Designing a minibinder for a polymerase beta nucleotidyltransferase domain

The target is a polymerase beta nucleotidyltransferase domain-containing protein from Pseudomonadota, and the sequence used may cover just one domain of it.

Target sequence: MNNIQALIQKIVATITKTSSVQKIILFGSRARGDAEERSDLDIAIMAPEISDREWLEICDRIEKTDTLLTIDLVRYDTAGNKFQEKIKQEGIVIYERH

The starting binder has 87 residues: NEEEEKEKKEKRSELVRKLRRLLRQISRYEEFDEDEEDAERVISAAMRELRTFLKENGPDEEFLKKLKKMNAKDFVEYIEEKLKELE

Structure prediction before any mutation:
């Protein structure tokens, strides 16, 4: 029933192997509720203290995830202000470090 | 030999994928009509990420030298041209 939910949980687990990740936010059509079955998976990562090396490692791990969907991974902390605001407005927090 | 050729092909593929990801990151400043300061920040971050990738994953000294001298305004065109060469 929810192949996308299982995929999202796998992605969260993969990203959070990196301890500097503070939040993971689902945004875009899947957060708005108007996604189609083939829609991209839009994921923003809030990690203000992440190094470029750690960021590249996350990108590499996500690229190797076994899925036919395009995973659009956004480094929130280096995104433009208008894009950051859109992510905050429509996004759903799917992970928060405690 | 075959192992050496396979490694070269894999490194080329990784570079292509990285460059494509960086262009997508950058395209968002246009999509959201970000101001010039934010656009420069996005592009500068992409340039920094690419330099880090190249240093760790198969340094191309000529490419790194050009990146060090390049400003943000020219980066997008350069990467697009680089992709055409690699593809």
């Amino acid at each position: 029933m929810n192949n996308i939910q299982a995929l999202i949980q796998k992605i969260v687990a993969t990203i959070t192997k990196t301890s500097s990740v503070q939040k993971i936010i689902l945004f875009g059509s899947r957060a708005r509720g108007d996604a189609e079955e083939r829609s991209d998976l839009d994921i923003a990562i809030m990690a203000p203290e992440i190094s470029d090396r750690e960021w590249l490692e996350i990108c590499d791990r996500i690229e190797k995830t076994d899925t036919l969907l395009t995973i659009d991974l956004v480094r929130y902390d280096t995104a433009g202000n208008k894009f950051q605001e859109k992510i905050k407005q429509e996004g759903i927090v799917i992970y928060e470090r405690h | 030999n075959e192992e050496e050729e396979k490694e070269k092909k894999e490194k080329r593929s990784e570079l292509v994928r990285k460059l494509r990801r960086l262009l997508r990151q950058i395209s968002r400043y246009e999509e959201f009509d970000e101001d010039e300061e934010d656009a420069e920040r996005v592009i500068s971050a992409a340039m920094r990420e690419l330099r880090t990738f190249l240093k760790e994953n198969g340094p191309d000294e000529e490419f790194l030298k050009k990146l060090k001298k390049m400003n943000a305004k020219d980066f997008v065109e350069y990467i697009e041209e680089k992709l055409k060469e690699l593809e």

The site spans a target helix bearing D52, R53, W55, L56, D60 and E63, a strand from D72 to R75, and a loop from T78 to G80 that leads into N81, K82 and F83. The binder meets it with two helices and the loop between them. All structures here are computed, and every effect on binding is a prediction drawn from them rather than a measurement.

Edits always refer to the binder. Each design is built on the current lead, initially the starting binder, and compared with it.

Relative to the current lead, R21→K, R24→N, D38→T and R48→H make the predicted interaction much weaker. The original arginines form salt bridges with target E63, D72 and D52, respectively, and binder D38 hydrogen-bonds to target N81. The variant has no reliable placement on the target, so the loss cannot be traced to one edit.

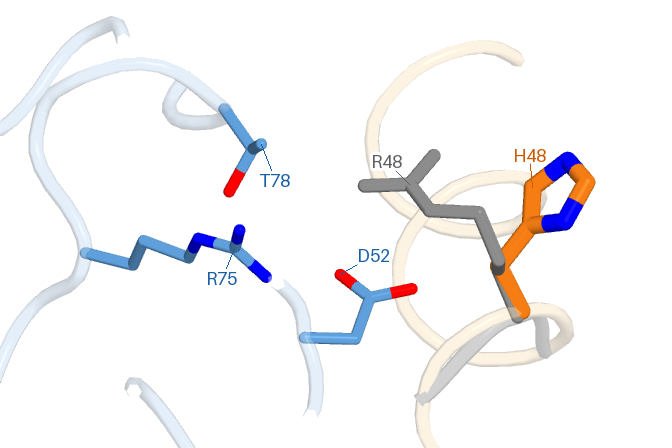
R48→H near target D52, R75 and T78, with the variant laid onto the earlier pose (old side chain gray, new orange, target residues blue). Only one of the repeated predictions is pictured each time, with dashes for its possible hydrogen bonds; the text goes by what most predictions agree on, which may be fewer bonds.

On this prediction, R24→M with R41→N would weaken binding. Methionine only grazes target D72, where arginine makes a salt bridge. Asparagine loses the hydrogen bonds from binder R41 to the backbone of target D77 and A79, probably for lack of reach. Either loss could matter.

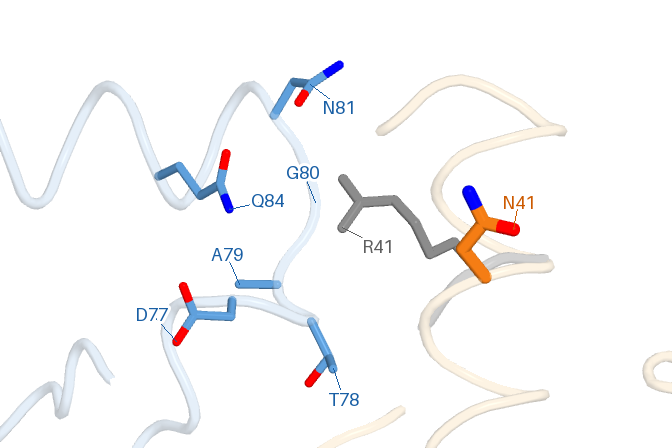
R41→N beside target D77 to N81 and Q84.

Next to the current lead, the K18→L, R24→L, F32→V and V42→S variant is predicted to bind far worse. In the lead, binder K18 lies against target L56, R24 pairs with target D72, F32 covers target F83 and K86, and V42 touches target A79. The variant's position is too uncertain to show what replaces these contacts.

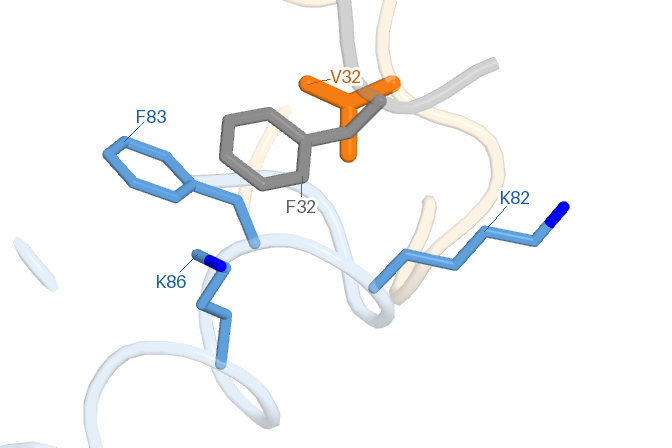
F32→V near target K82, F83 and K86, overlaid on the earlier pose.

Modeling suggests that with R17→K, E34→H, D38→H and A45→S, the binder loses much of its affinity. Binder R17 originally pairs with target E63, and A45 rests on target T78. Binder E34 and D38 hydrogen-bond to the backbone within target N81 to F83, a job that suits carboxylates because they accept bonds from backbone NH groups. Histidines may do it poorly, but no dependable pose emerges to check.

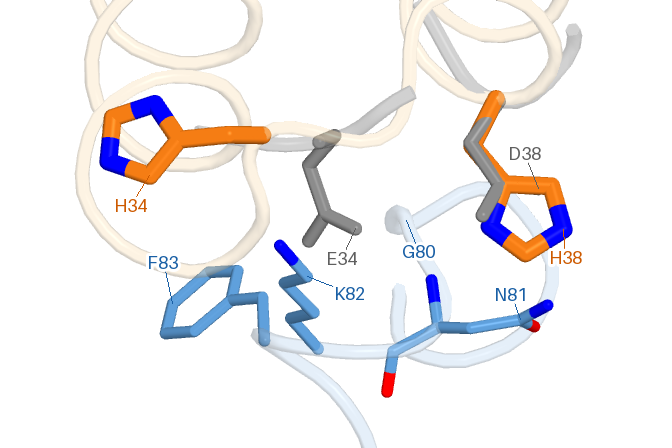
D38→H and E34→H near target G80 to F83, overlaid on the earlier pose.

Compared with the current lead, F32→Q and E49→M make the modeled interaction much weaker. The edits remove an aromatic ring from beside target F83 and a carboxylate that lies against target W55 and pairs with R75. The new contacts are unknown, since the binder finds no convincing position.

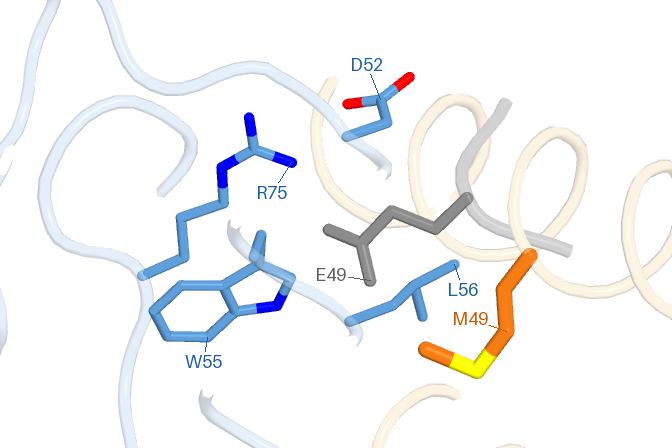
E49→M near target D52, W55, L56 and R75, overlaid on the earlier pose.

R21→I, F32→V, E34→T and D38→N would, on this prediction, reduce binding sharply. The binder gives up the arginine that pairs with target E63, the ring on target F83 and both acids facing target G80 to F83. Its placement is again uncertain, leaving each edit's share unresolved.

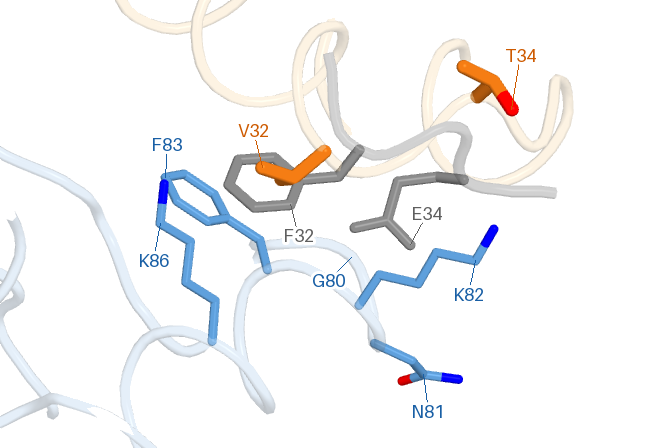
E34→T and F32→V beside target G80 to F83 and K86.

Against the current lead, the E14→R, R24→K, D33→E and R48→S variant is expected to bind better. Binder E14 has no stable contact, whereas arginine there forms a salt bridge with target D60. Binder K24 keeps the bridge to target D72, and E33 keeps a backbone hydrogen bond to target K82. Binder S48 hydrogen-bonds to target D52 without holding a positive charge near target R75, as arginine does. Better charge matching plausibly explains the gain, even though binder E49 loses its bridge to R75. All four edits carry into the new lead.

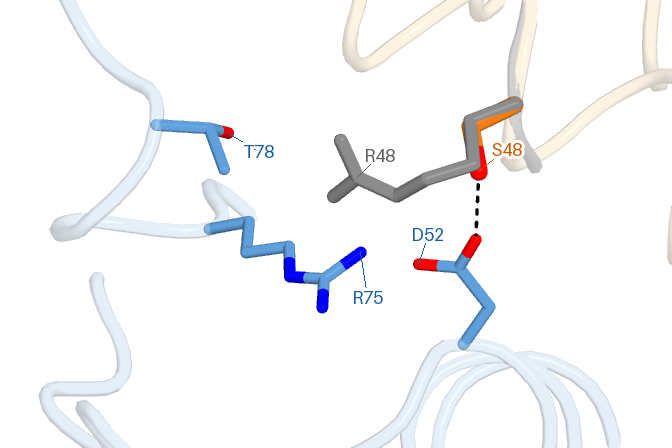
R48→S beside target D52, R75 and T78.

Modeling indicates that K24→L, F32→Y, E34→R and F53→L cost the binder affinity. The leucines at 24 and 53 make only faint contact with target D72 and L56, giving up a salt bridge and a packing contact. Binder R34 loses the glutamate's hold on target G80 to F83, perhaps partly because target K82 is also positive. Binder Y32 stays on target F83 and adds a hydrogen bond to K86, which appears not to compensate.

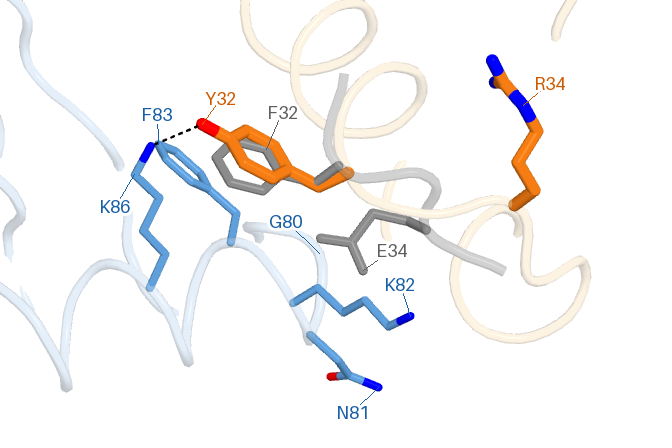
F32→Y and E34→R beside target G80 to F83 and K86.

Relative to the current lead, F32→E and D38→H leave the computed interaction much weaker. Binder E32 still touches target F83 and gains a salt bridge with K86, but no longer packs against K82. Binder H38 stays against target G80 and N81 without the aspartate's hydrogen bonds, and binder R41 loses its bond to target D77. The lost hydrogen bonds may outweigh the new charge pair.

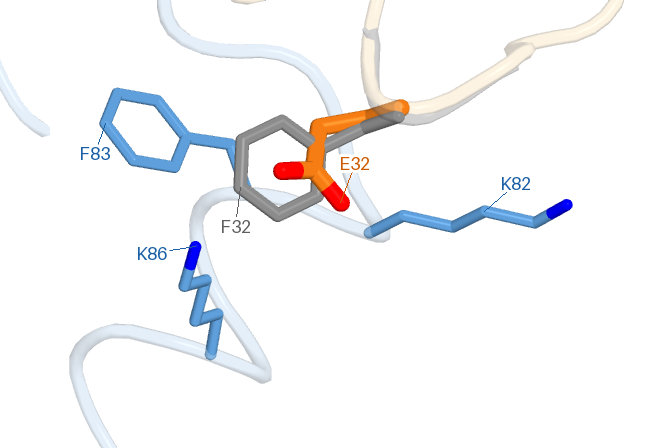
F32→E beside target K82, F83 and K86.

The prediction for R28→F, D38→T, A45→T and S48→R is weaker binding. Binder F28 retains arginine's contact with target F83 but cannot bridge to D72. Binder T38 touches target G80 and loses the bonds to N81, while T45 sits on target T78 as alanine does. Binder R48 pairs with target D52 but brings positive charge back near R75. Elsewhere, binder E49 regains its bridge to target R75, and R14 loses its own to D60.

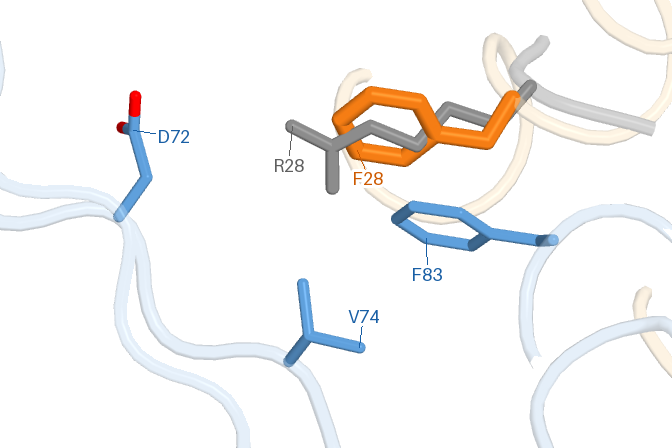
R28→F beside target D72, V74 and F83.

Next to the current lead, the F32→I, D38→L and R41→N variant binds far worse in the model. Binder I32 keeps contact with target K82 and F83. Binder L38, with no polar side-chain atoms, hardly reaches target N81, and N41 has no lasting contact. Binder E33 and E34 also lose hydrogen bonds, to target K82 and N81 respectively, so a loosened grip on this stretch is a likely cause.

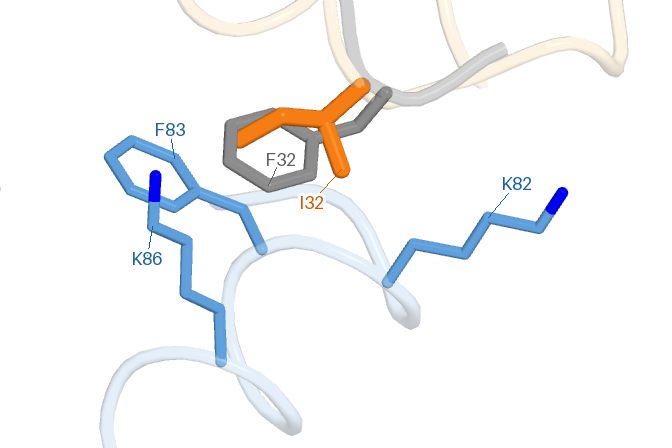
F32→I beside target K82, F83 and K86.

Modeling suggests that with K18→T, K24→Q and E56→K, the binder's affinity stays about the same. Position 18 goes from marginal contact to none. Binder Q24 replaces the salt bridge to target D72 with a hydrogen bond, suggesting that a neutral polar group can serve if it reaches. The charge reversal at 56 swaps a bridge with target R53 for one with D60. The lead is unchanged.

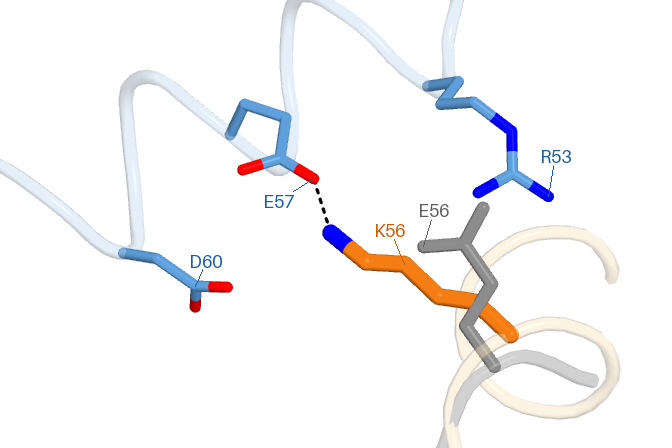
E56→K beside target R53, E57 and D60.

Relative to the current lead, Q25→N and F32→V strengthen the predicted interaction. Binder Q25 has no stable partner, but the shorter asparagine hydrogen-bonds to the backbone of target L73. Binder V32 keeps contact with target K82 and F83 while letting go of K86. Nearby, binder Y29 now packs against target F83, and R28 moves its salt bridge from target D72 to D42 and touches F27. The smaller valine may allow this repacking, though the two edits are not separated. Both are kept, so F32→V, also present in two failed designs, is not harmful in every setting.

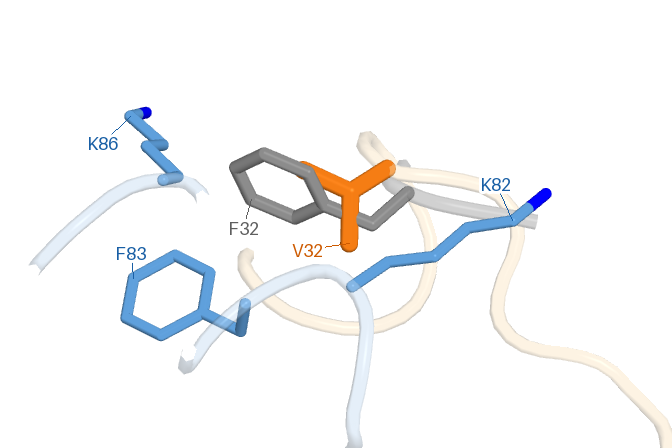
F32→V beside target K82, F83 and K86.

On this prediction, Y29→F with E49→N would make binding much weaker. Binder F29 preserves tyrosine's packing on target A79 and F83 and adds V74. Binder E49 hydrogen-bonds to target W55 and lies against W55 and L56, whereas the shorter asparagine only brushes them. The contacts point to position 49, although a cost from removing the tyrosine hydroxyl cannot be excluded.

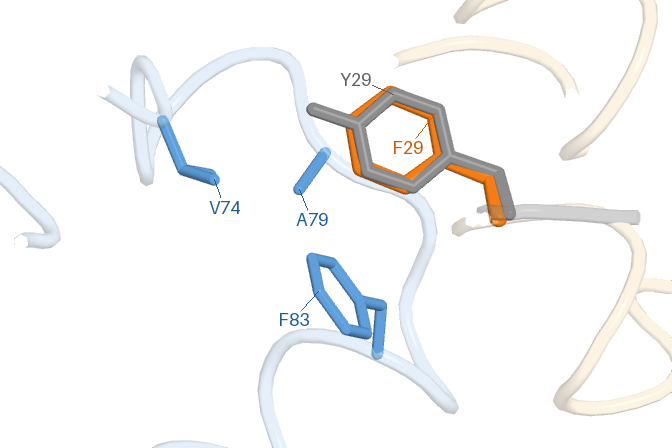
Y29→F beside target V74, A79 and F83.

Against the current lead, the K18→V, E34→D and E56→D variant is predicted to bind better. Valine, like lysine, makes little contact at 18. Binder D56 forms a salt bridge with target R53, which E56 merely touches in the lead, and binder R21 and T52 gain packing on target C59 and R53. A closer fit along the target helix may be responsible. Binder D34 still touches target K82 but loses the glutamate's backbone hydrogen bonds, so those appear dispensable here. This design becomes the lead.

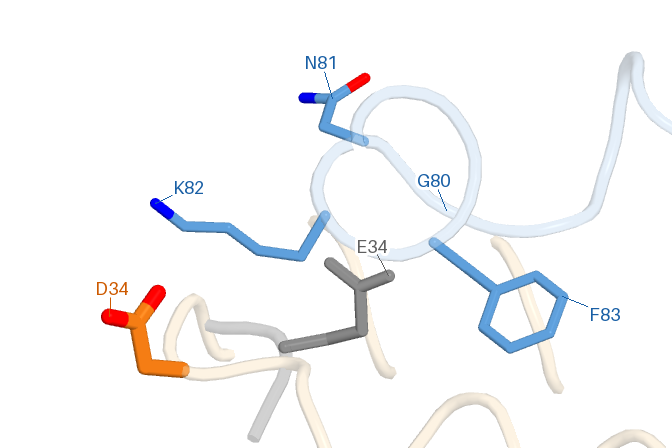
E34→D beside target G80 to F83.

Modeling indicates that with R17→K and E49→F, the binder loses a large part of its affinity. Binder K17 still touches target E63 but lacks arginine's salt bridge. Binder F49 packs against target D52, W55 and L56, yet cannot accept the hydrogen bond from W55. Its bulk may also displace its neighbors, since binder S48 loses its bond to target D52 and T52 comes away from R53 and L56. The lead stands.

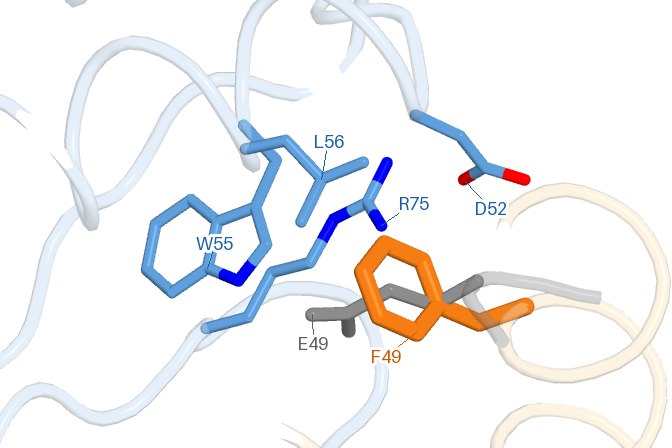
E49→F beside target D52, W55, L56 and R75.

The best design overall carries E14→R, K18→V, R24→K, Q25→N, F32→V, D33→E, E34→D, R48→S and E56→D. It is predicted to bind far better than the starting binder, with a confidently modeled interface.

Final sequence: NEEEEKEKKEKRSRLVRVLRRLLKNISRYEEVEDDEEDAERVISAAMSELRTFLKDNGPDEEFLKKLKKMNAKDFVEYIEEKLKELE

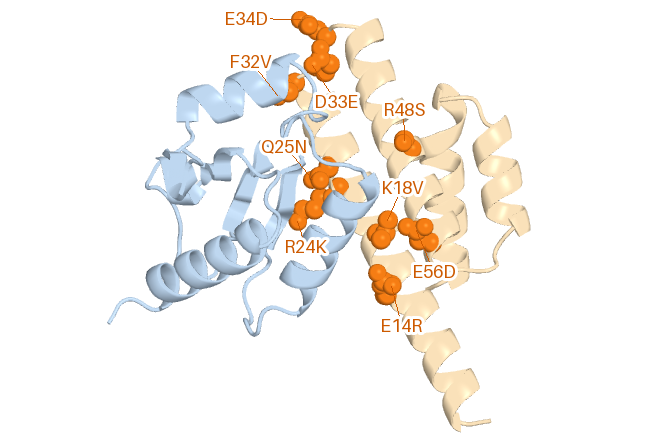
The final complex, with the target pale blue, the binder pale orange and side chains that differ from the start as orange spheres.

The predictions favor a first binder helix that answers the target's acids with positive side chains: R14 for D60, R17 for E63, K24 for D40 and D72, and R28 for D42. Glutamine appears tolerable at 24, while nonpolar residues there occur only in weaker designs. Binder N25 supplies a hydrogen bond to the target strand, and Y29 and the compact V32 cover target F83.

In the connecting loop and second helix, they favor acids at binder 34 near target K82, at 38 for N81, at 49 for W55 and at 56 for R53. A small polar residue at 48 reaches target D52 without repelling R75, and binder T52 and F53 pack against target L56.

The predictions most consistently disfavor replacing binder D38 or E49, even with residues that still pack against the target but lose the hydrogen bonds. Every design changes several positions, so these preferences are inferred from combinations of edits.